The target is an AraC effector-binding domain-containing protein from Ignavibacteria.

Target sequence: MSFKYEIKEQRIQPTASIRTRTSLSQLPDTIRKSYQDISAHLEKTGVICSGAPFAIYYNMDINDIDVELGFPVGKDIREKNEIKNSIIPAGKVLQFTHIGPYSELEKTYGDAMKWVKENNISTTGTICEFYLNDPATTPPSDLETEIRFYIK

Starting minibinder sequence: MFEEEVEKFKEAMEDEEADKEELISDIQKVKEAARDEEDFFEVFMLALIFLARFLEQDDLQHGRFFRR

Co-folded model of the target and the binder:
Amino acid sequence: MSFKYEIKEQRIQPTASIRTRTSLSQLPDTIRKSYQDISAHLEKTGVICSGAPFAIYYNMDINDIDVELGFPVGKDIREKNEIKNSIIPAGKVLQFTHIGPYSELEKTYGDAMKWVKENNISTTGTICEFYLNDPATTPPSDLETEIRFYIK
Amino acid sequence: MFEEEVEKFKEAMEDEEADKEELISDIQKVKEAARDEEDFFEVFMLALIFLARFLEQDDLQHGRFFRR
Repeated sequence: MSFKYEIKEQRIQPTASIRTRTSLSQLPDTIRKSYQDISAHLEKTGVICSGAPFAIYYNMDINDIDVELGFPVGKDIREKNEIKNSIIPAGKVLQFTHIGPYSELEKTYGDAMKWVKENNISTTGTICEFYLNDPATTPPSDLETEIRFYIK
Repeated sequence: MFEEEVEKFKEAMEDEEADKEELISDIQKVKEAARDEEDFFEVFMLALIFLARFLEQDDLQHGRFFRR
């Protein structure tokens, strides 16, 4: 393992996405429906994803979550309903990877925030998660979630 | 006080049978105790852990992200 925490430049990445406002109570159902709808649309229109599915959280307000859910793509899609041509925004990010069950993310996030504080880094509050392998076919202990904090 | 509410939420999450709406109520109490941006960021991370639990039990475990 090279570096646990990497500061890098995120380039604009075109996506097929749904961006919506939701509550924490509705968030699981919102995520499920969004990925189902996008995945079905990309399959029907023959669009190949260029990377892992992702979630971007644009704010830290659990009562009004601004979330974007999607798949990176190599070309523009035909938009349908809430499914839009969008982007993963450019910016400076701190990247790190969680290996293990999603239920163990708290320690990984906590360690990352400690490192950020010790290195005098300010986060913008935008967080991106990439789901690198399929939970349907991957044991929970082997799940890989790549995380990027947008930083100032 | 903030740390007490965080620990109460974490203890509540250890109960595999904990009610979804009860956990949401608990994280709202953590938010009410938050004082600064670091506390609010921690509240949001707790919310993501809550999410992971309920998605891991349902749709993510059905592989909806990766099936076409």

Every structure and binding outcome here is a computer prediction, and none has been measured experimentally.

We begin with two replacements in the binder, Lys20 to Arg and Phe41 to Ala. Lys20, in the second helix, hydrogen bonds to the backbone of target Ser25, while Phe41, in the third, rests against target Met60, Met113, Ile127 and Phe149. Predicted binding is essentially unchanged, so the starting binder remains our parent sequence. Alanine gives up most of that packing, but arginine reaches target Pro28 and forms a salt bridge with Asp29, so a loss and a gain may cancel.

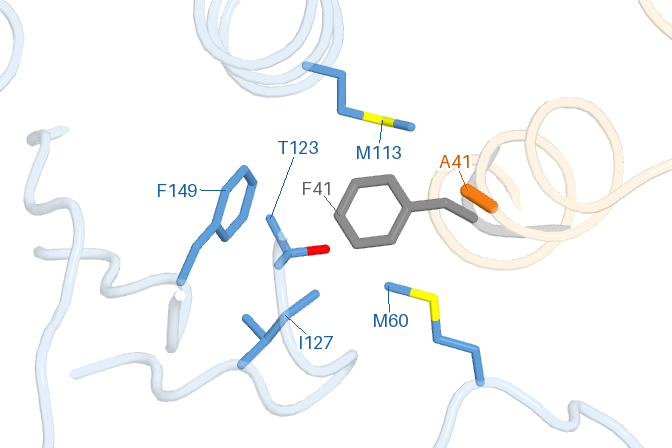
Phe41 to Ala near target Met60, Met113, Ile127 and Phe149, with the old side chain gray, the new one orange and target residues blue. These views use one predicted model apiece and draw its polar contacts as dashes; the text follows the consensus of the predictions, so the two can differ.

Now take Ala52 to Asp in the third helix and Phe65 to Met in the tail loop. The alanine touches target Tyr102, and the phenylalanine touches target Ile31, Tyr35, Pro53 and Tyr131. This design is predicted to bind about as well as the parent sequence and is set aside. Aspartate keeps the Tyr102 contact, and methionine settles against Tyr35 and Phe71, perhaps supplying enough nonpolar surface to stand in for the ring.

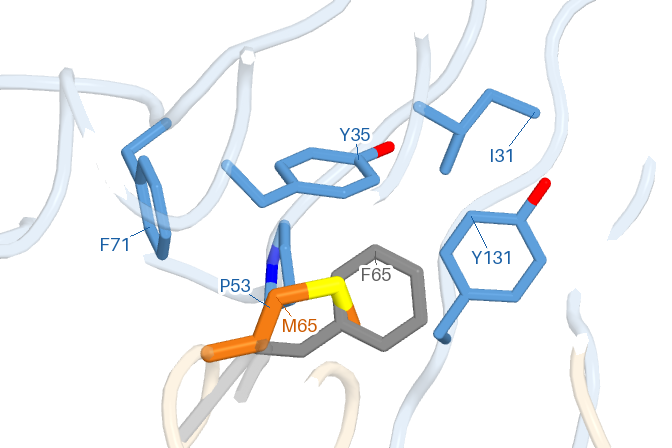
Phe65 to Met among target Ile31, Tyr35, Pro53, Phe71 and Tyr131.

Next come Met45 to Arg and His62 to Pro. Met45, in the third helix, lies against target Tyr109, and His62, in the tail, has no lasting contact. The pair is predicted to improve binding greatly and gives us a new parent sequence. Arg45 makes a salt bridge with target Glu106, hydrogen bonds to its backbone and lies along Tyr109 and Gly110. Pro62 meets target Tyr35 and Tyr131. Arginine plausibly suits a spot that is both acidic and nonpolar, and proline may stiffen the tail, but we cannot divide the credit.

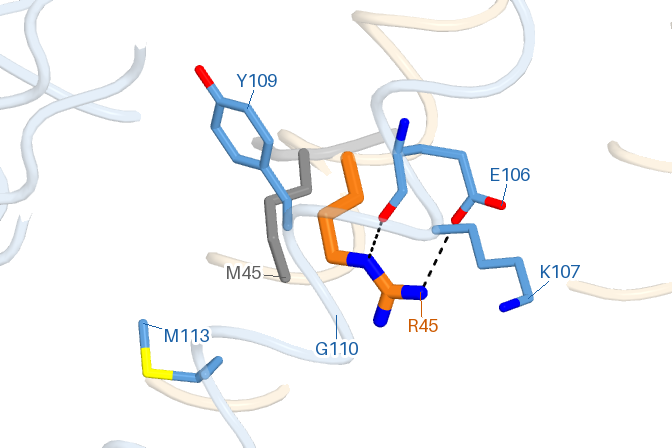
Met45 to Arg beside target Glu106, Tyr109 and Gly110.

On that background we try Phe44 to Trp and Leu60 to Ile. Phe44, in the third helix, contacts target Tyr57, Met60, Tyr109 and Ile127, while Leu60, in the tail, leans on target Arg32. The replacements are predicted to improve binding, and both enter the parent sequence. Tryptophan trades Ile127 for target Ile62 and Ile65, and Ile60 stays on Arg32. The larger ring probably fills this hydrophobic patch more fully, though it is not tested alone.

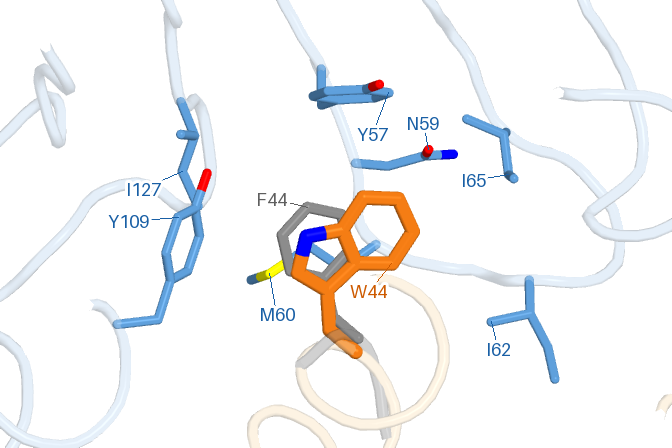
Phe44 to Trp with target Tyr57, Met60, Ile62, Ile65 and Tyr109.

Two other third-helix rings change in the next design, Phe41 to Trp and Phe50 to Met. The first touches target Met60, Tyr109 and Met113, and the second target Leu24 and Pro28. This combination is predicted to impair binding, and we drop it. Trp41 reaches Ile127 and hydrogen bonds to target Thr123 but leaves Tyr109, while Met50 retains only Leu24. Binder Lys20 also loses target Ser25. Extra bulk at one site or a missing ring at the other may shift how the binder sits.

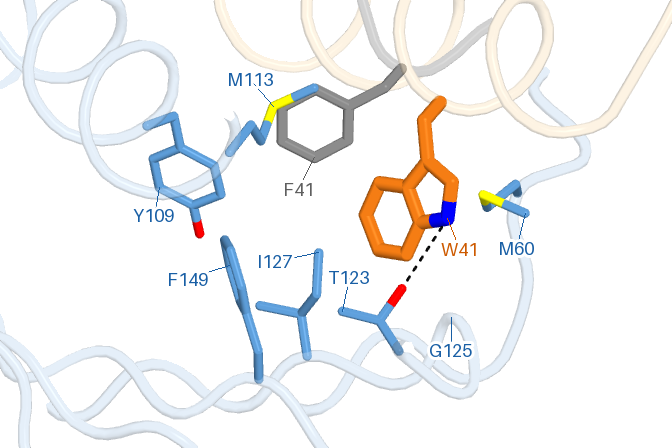
Phe41 to Trp near target Met60, Tyr109, Met113, Thr123 and Ile127.

Consider Ile24 to Leu in the second helix, with Phe50 to Tyr and Ala52 to Gly in the third. Binder Ile24 touches target Leu24 and Ser25, Phe50 touches target Leu24 and Pro28, and Ala52 touches target Tyr102 and Ser103. Predicted binding hardly moves, and the parent sequence stands. The leucine keeps both contacts, the tyrosine keeps target Leu24, and glycine only grazes its neighbors. Binder Glu56 gains hydrogen bonds to the backbone of Tyr102 and Ser103, which may compensate for the thinner packing.

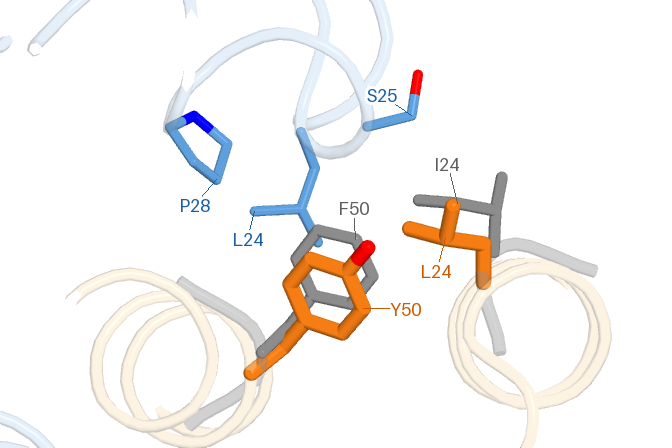
Ile24 to Leu and Phe50 to Tyr beside target Leu24, Ser25 and Pro28.

We now pair Phe54 to Leu with Phe65 to Met. Phe54, in the third helix, rests on target Pro28, and Phe65, in the tail, now contacts target Tyr35, Gln36 and Phe71. The design is predicted to impair binding severely and is discarded. Leu54 still touches Pro28, but Met65 is left with a backbone hydrogen bond to target Ser39, and binder Trp44 and Leu51 each lose a hydrophobic contact. Methionine at 65 was tolerated earlier, so the leucine or the changed background may be responsible.

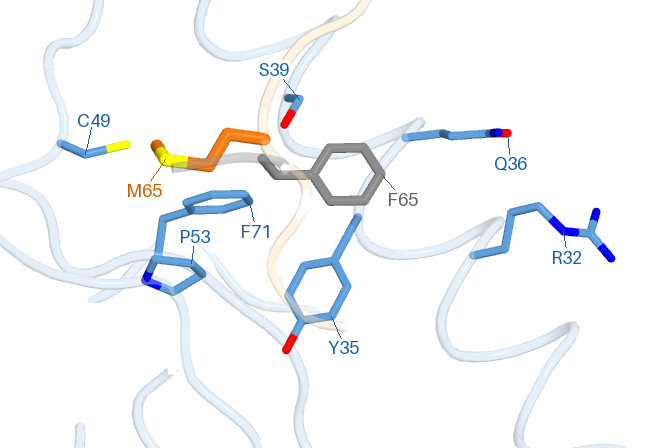
Phe65 to Met near target Tyr35, Gln36, Ser39 and Phe71.

Another design combines Leu51 to Met with Phe54 to Leu, both in the third helix. Leu51 nestles against target Leu27, Pro28 and Ile31, and Phe54 against Pro28. Here too the prediction is sharply impaired binding, so neither is kept. Met51 slides toward target Leu24 and Tyr57, keeping Leu27 but leaving Pro28 and Ile31. Leu54 is common to both setbacks, which makes it a suspect, although its preserved Pro28 contact offers no explanation.

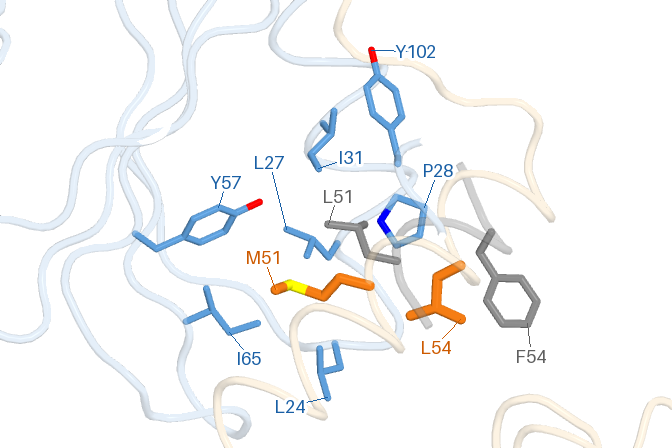
Leu51 to Met and Phe54 to Leu among target Leu24, Leu27, Pro28, Ile31 and Tyr57.

We turn to Ala47 to Ile and Arg68 to Phe. Ala47, in the third helix, sits against target Leu24, while Arg68, at the tip of the tail, just brushes target Ile48. Together they are predicted to impair binding heavily, and the parent sequence stays. Ile47 adds target Met60 and Ile62, and Phe68 finds target Ser39, Leu42, Cys49 and Phe71. Yet binder Ile27, Lys31 and Phe41 lose their contacts with target Leu24, Ile62 and Met60, respectively. Those are the very residues Ile47 touches, suggesting that it crowds out its neighbors.

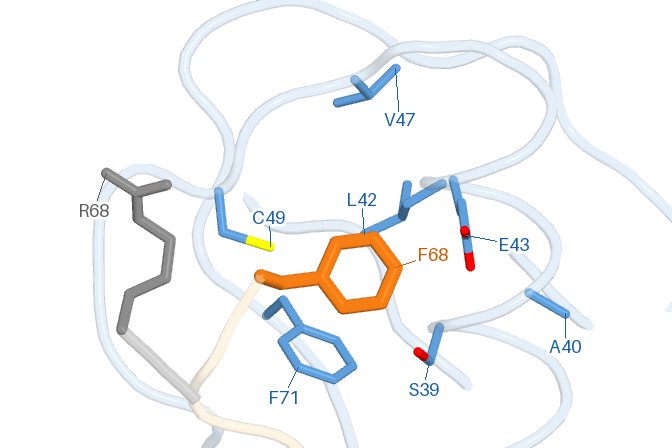
Arg68 to Phe near target Ser39, Leu42, Cys49 and Phe71, with the old binder laid onto the new pose.

The second helix takes the next replacements, Lys20 to Glu and Lys31 to Arg. Lys20 lies against target Ser25 and hydrogen bonds to its backbone. Lys31 forms a salt bridge with target Asp61 and touches Ile62. The model predicts impaired binding, so both lysines remain. Arg31 preserves both interactions, whereas Glu20 scarcely reaches Ser25. The charge reversal is the likelier cause, since target Asp29 is close enough to have paired with arginine at position 20.

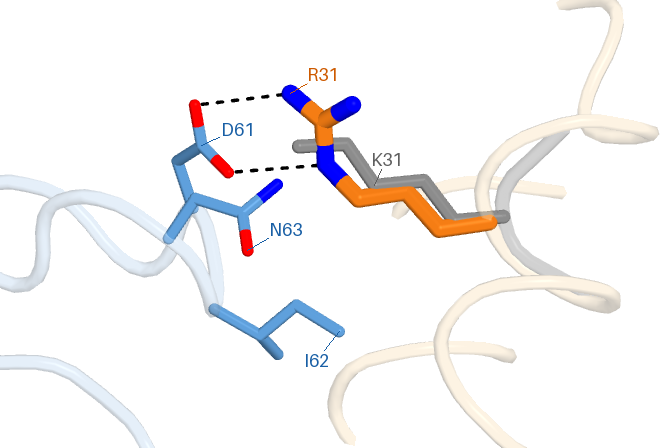
Lys31 to Arg beside target Asp61, Ile62 and Asn63.

Now we make Lys10 to Arg in the first helix, Gln28 to Asn in the second and Arg64 to Gly in the tail. Lys10 has no stable contact at this stage, Gln28 hydrogen bonds to target Asn63, and Arg64 grazes target Asp134 and Pro135. This trio is predicted to improve binding and joins the parent sequence. Arg10 forms a salt bridge with target Glu106, Asn28 keeps the hydrogen bond, and Gly64 makes little contact. The backbones of binder Asp58 and Phe65 gain hydrogen bonds to target Arg32 and Ser39. The added charge pair and a more pliable tail could both contribute.

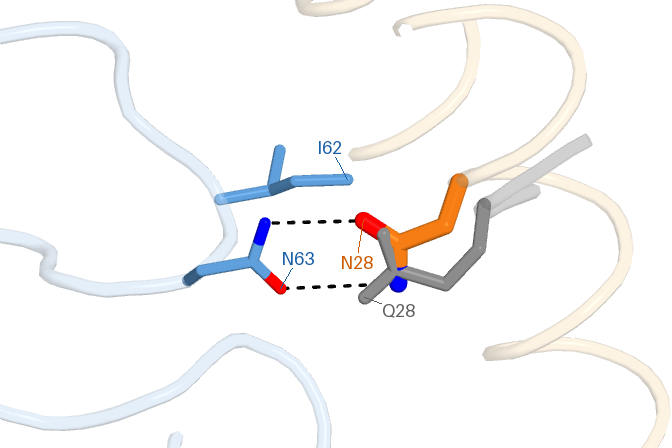
Gln28 to Asn beside target Ile62 and Asn63.

From there we try Ile49 to Leu and Phe66 to Tyr. Ile49, in the third helix, touches target Glu106, and Phe66, in the tail, touches target Cys49 and Phe71. Binding is predicted to stay much the same, and neither is adopted. Leucine keeps its contact, and tyrosine keeps both while adding target Pro53, so these similar side chains appear to do the same jobs.

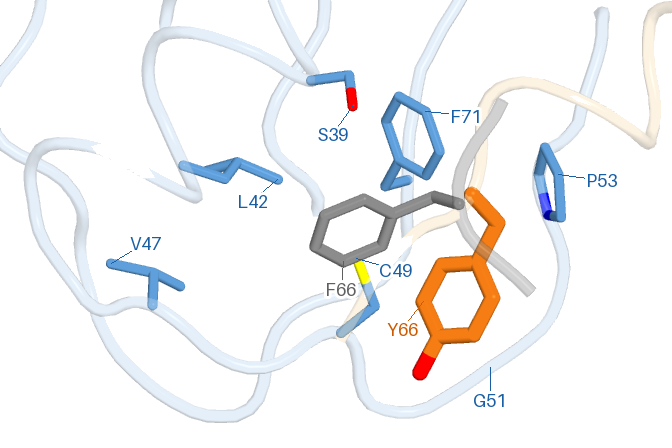
Phe66 to Tyr near target Cys49, Pro53 and Phe71.

Ile49 to Leu returns alongside Phe54 to Met, within the same helix. Ile49 rests on target Glu106, while Phe54 now only skims target Pro28. We see no real change in predicted binding and keep the parent sequence. Leu49 holds Glu106, and Met54 sits more firmly on Pro28. Position 54 therefore seems not to need a ring, and flexible methionine may fit where branched leucine does not.

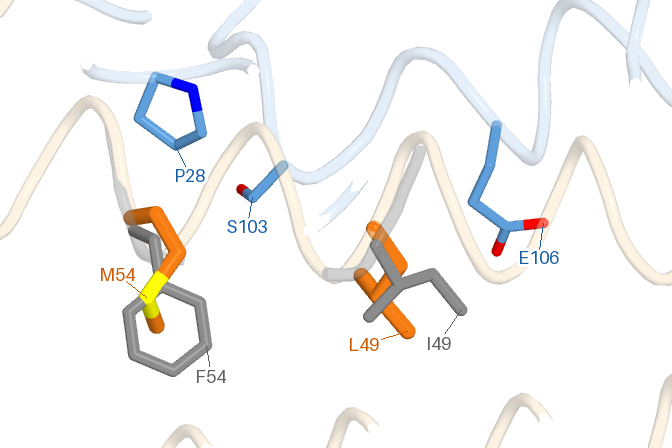
Ile49 to Leu and Phe54 to Met with target Pro28, Ser103 and Glu106.

The next design carries Lys31 to Phe, Phe54 to Met and, in the tail, Arg67 to Pro. Lys31 pairs with target Asp61 and touches Ile62, while Phe54 and Arg67 lightly brush target Pro28 and Asp134, respectively. Predicted binding is level with the parent sequence, which stays. Phe31 lies against Asp61 and Ile62, Met54 against Pro28, and Pro67 against target Ser39, Leu42, Cys49 and Phe71. The added packing may offset the lost salt bridge.

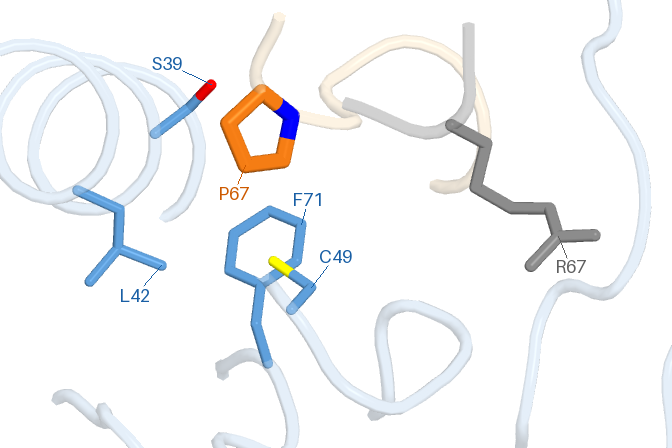
Arg67 to Pro near target Ser39, Leu42, Cys49 and Phe71, with the old binder laid onto the new pose.

Now each helix receives one replacement: Arg10 to Tyr, Ile24 to Leu and Ala47 to Ile. Arg10 pairs with target Glu106, binder Ile24 touches target Leu24 and Ser25, and Ala47 also touches target Leu24. This design is predicted to impair binding drastically and is dropped. The model cannot place the binder reliably, so we have no new contacts to read. Tyrosine cannot form the salt bridge, and Ile47 may again cause crowding.

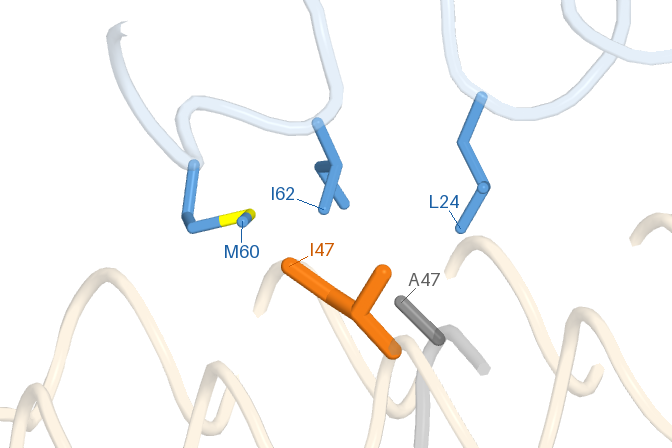
Ala47 to Ile near target Leu24, Met60 and Ile62.

We move to Asp19 to Ser, Lys31 to Phe and Phe66 to Tyr. Asp19, in the loop before the second helix, has no regular partner. Lys31 contacts target Asp61 and Ile62, and Phe66 contacts target Cys49 and Phe71. The effect on predicted binding is negligible, and nothing is carried forward. Ser19 stays free, Phe31 rests on the lysine's partners, and Tyr66 exchanges its packing for a backbone hydrogen bond to target Ser39, suggesting that the tail can settle in several ways.

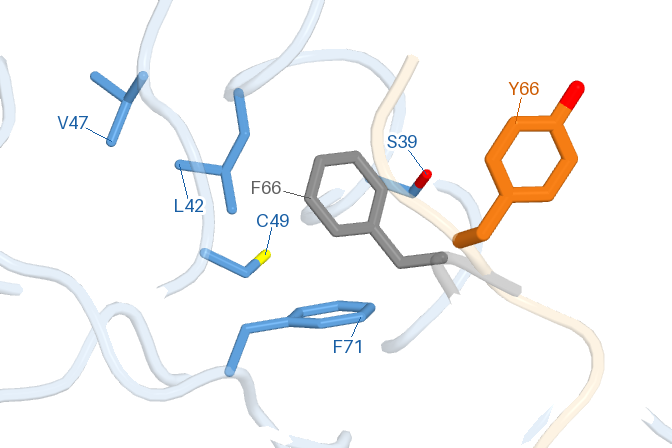
Phe66 to Tyr near target Ser39, Cys49 and Phe71.

We also try Lys31 to Phe and Phe66 to Tyr on their own, again replacing the lysine at target Asp61 and Ile62 and the ring at target Cys49 and Phe71. Predicted binding holds steady, as does the parent sequence. Phe31 keeps both neighbors, and Tyr66 touches target Cys49, Gly51, Pro53 and Phe71. The replacement at 19 evidently matters little, and the salt bridge at 31 looks dispensable when packing takes its place.

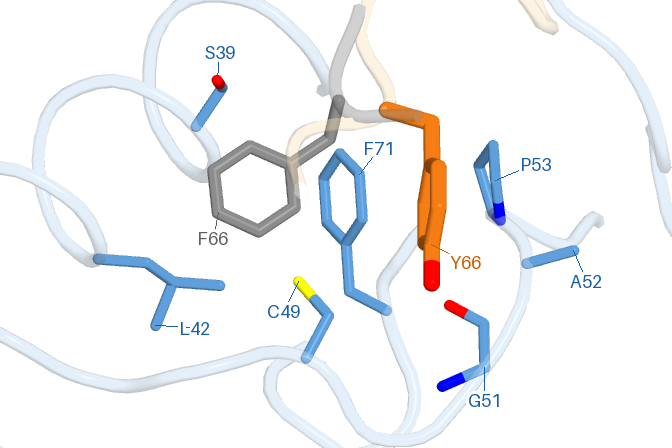
Phe66 to Tyr among target Cys49, Gly51, Pro53 and Phe71.

Take Arg10 to Tyr together with Ile27 to Asp and Leu55 to Val. Arg10 pairs with target Glu106. Ile27, in the second helix, touches target Leu24 and Ile62, and Leu55, in the third, touches target Pro28, Ile31 and Tyr102. The set is predicted to impair binding profoundly, and we discard it. No trustworthy bound arrangement emerges. Losing a salt bridge, putting a charge among hydrophobic residues and shortening a packing side chain could each contribute.

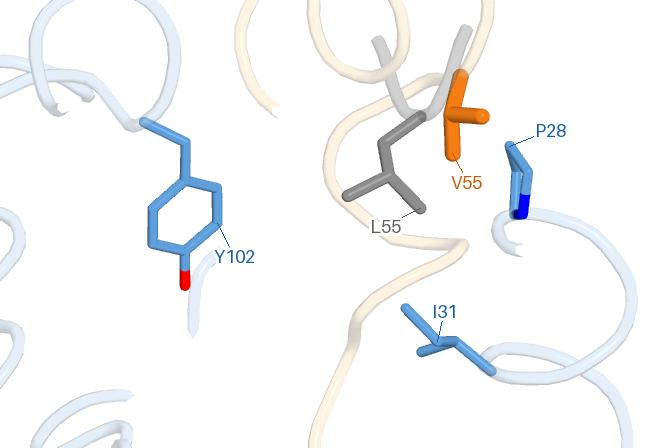
Leu55 to Val near target Pro28, Ile31 and Tyr102.

The best design overall is thus the parent sequence carrying Lys10 to Arg, Gln28 to Asn, Phe44 to Trp, Met45 to Arg, Leu60 to Ile, His62 to Pro and Arg64 to Gly. Its interface is modelled with confidence, and it is predicted to bind far better than the starting binder.

Final sequence: MFEEEVEKFREAMEDEEADKEELISDINKVKEAARDEEDFFEVWRLALIFLARFLEQDDIQPGGFFRR

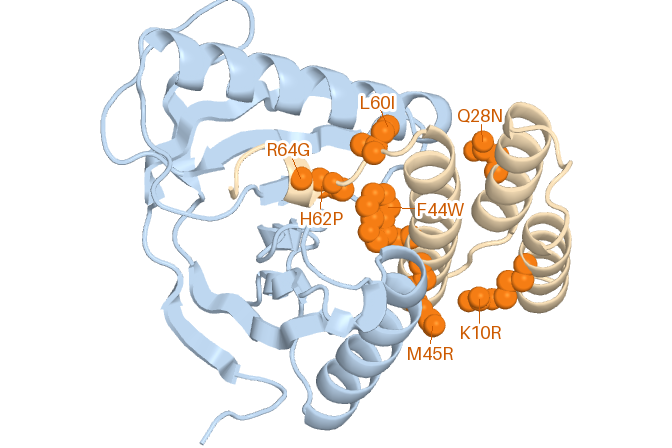
The whole final complex, with the target pale blue, the binder pale orange and side chains that differ from the start as orange spheres.

So what does this target want? The predictions favor a hydrophobic face centered on the binder's third helix. It has tryptophan at 44 against target Tyr57, Met60, Ile62 and Tyr109, leucines at 51 and 55 around target Pro28 and Ile31, and isoleucine at 27 and a small alanine at 47 against target Leu24. They also favor arginines at binder positions 10 and 45 facing target Glu106, a positive residue at 20, and a tail with proline at 62 near target Tyr131. Binder positions 31, 49, 52 and 66 accept some variety.

The replacements to avoid, on the same predictions, are leucine at 54, isoleucine at 47 and tyrosine at 10, each seen in two sharply impaired designs. Acidic residues at 20 or 27 and the pairing of Trp41 with Met50 are also disfavored. Because every replacement comes with others, these preferences remain inferences about combinations.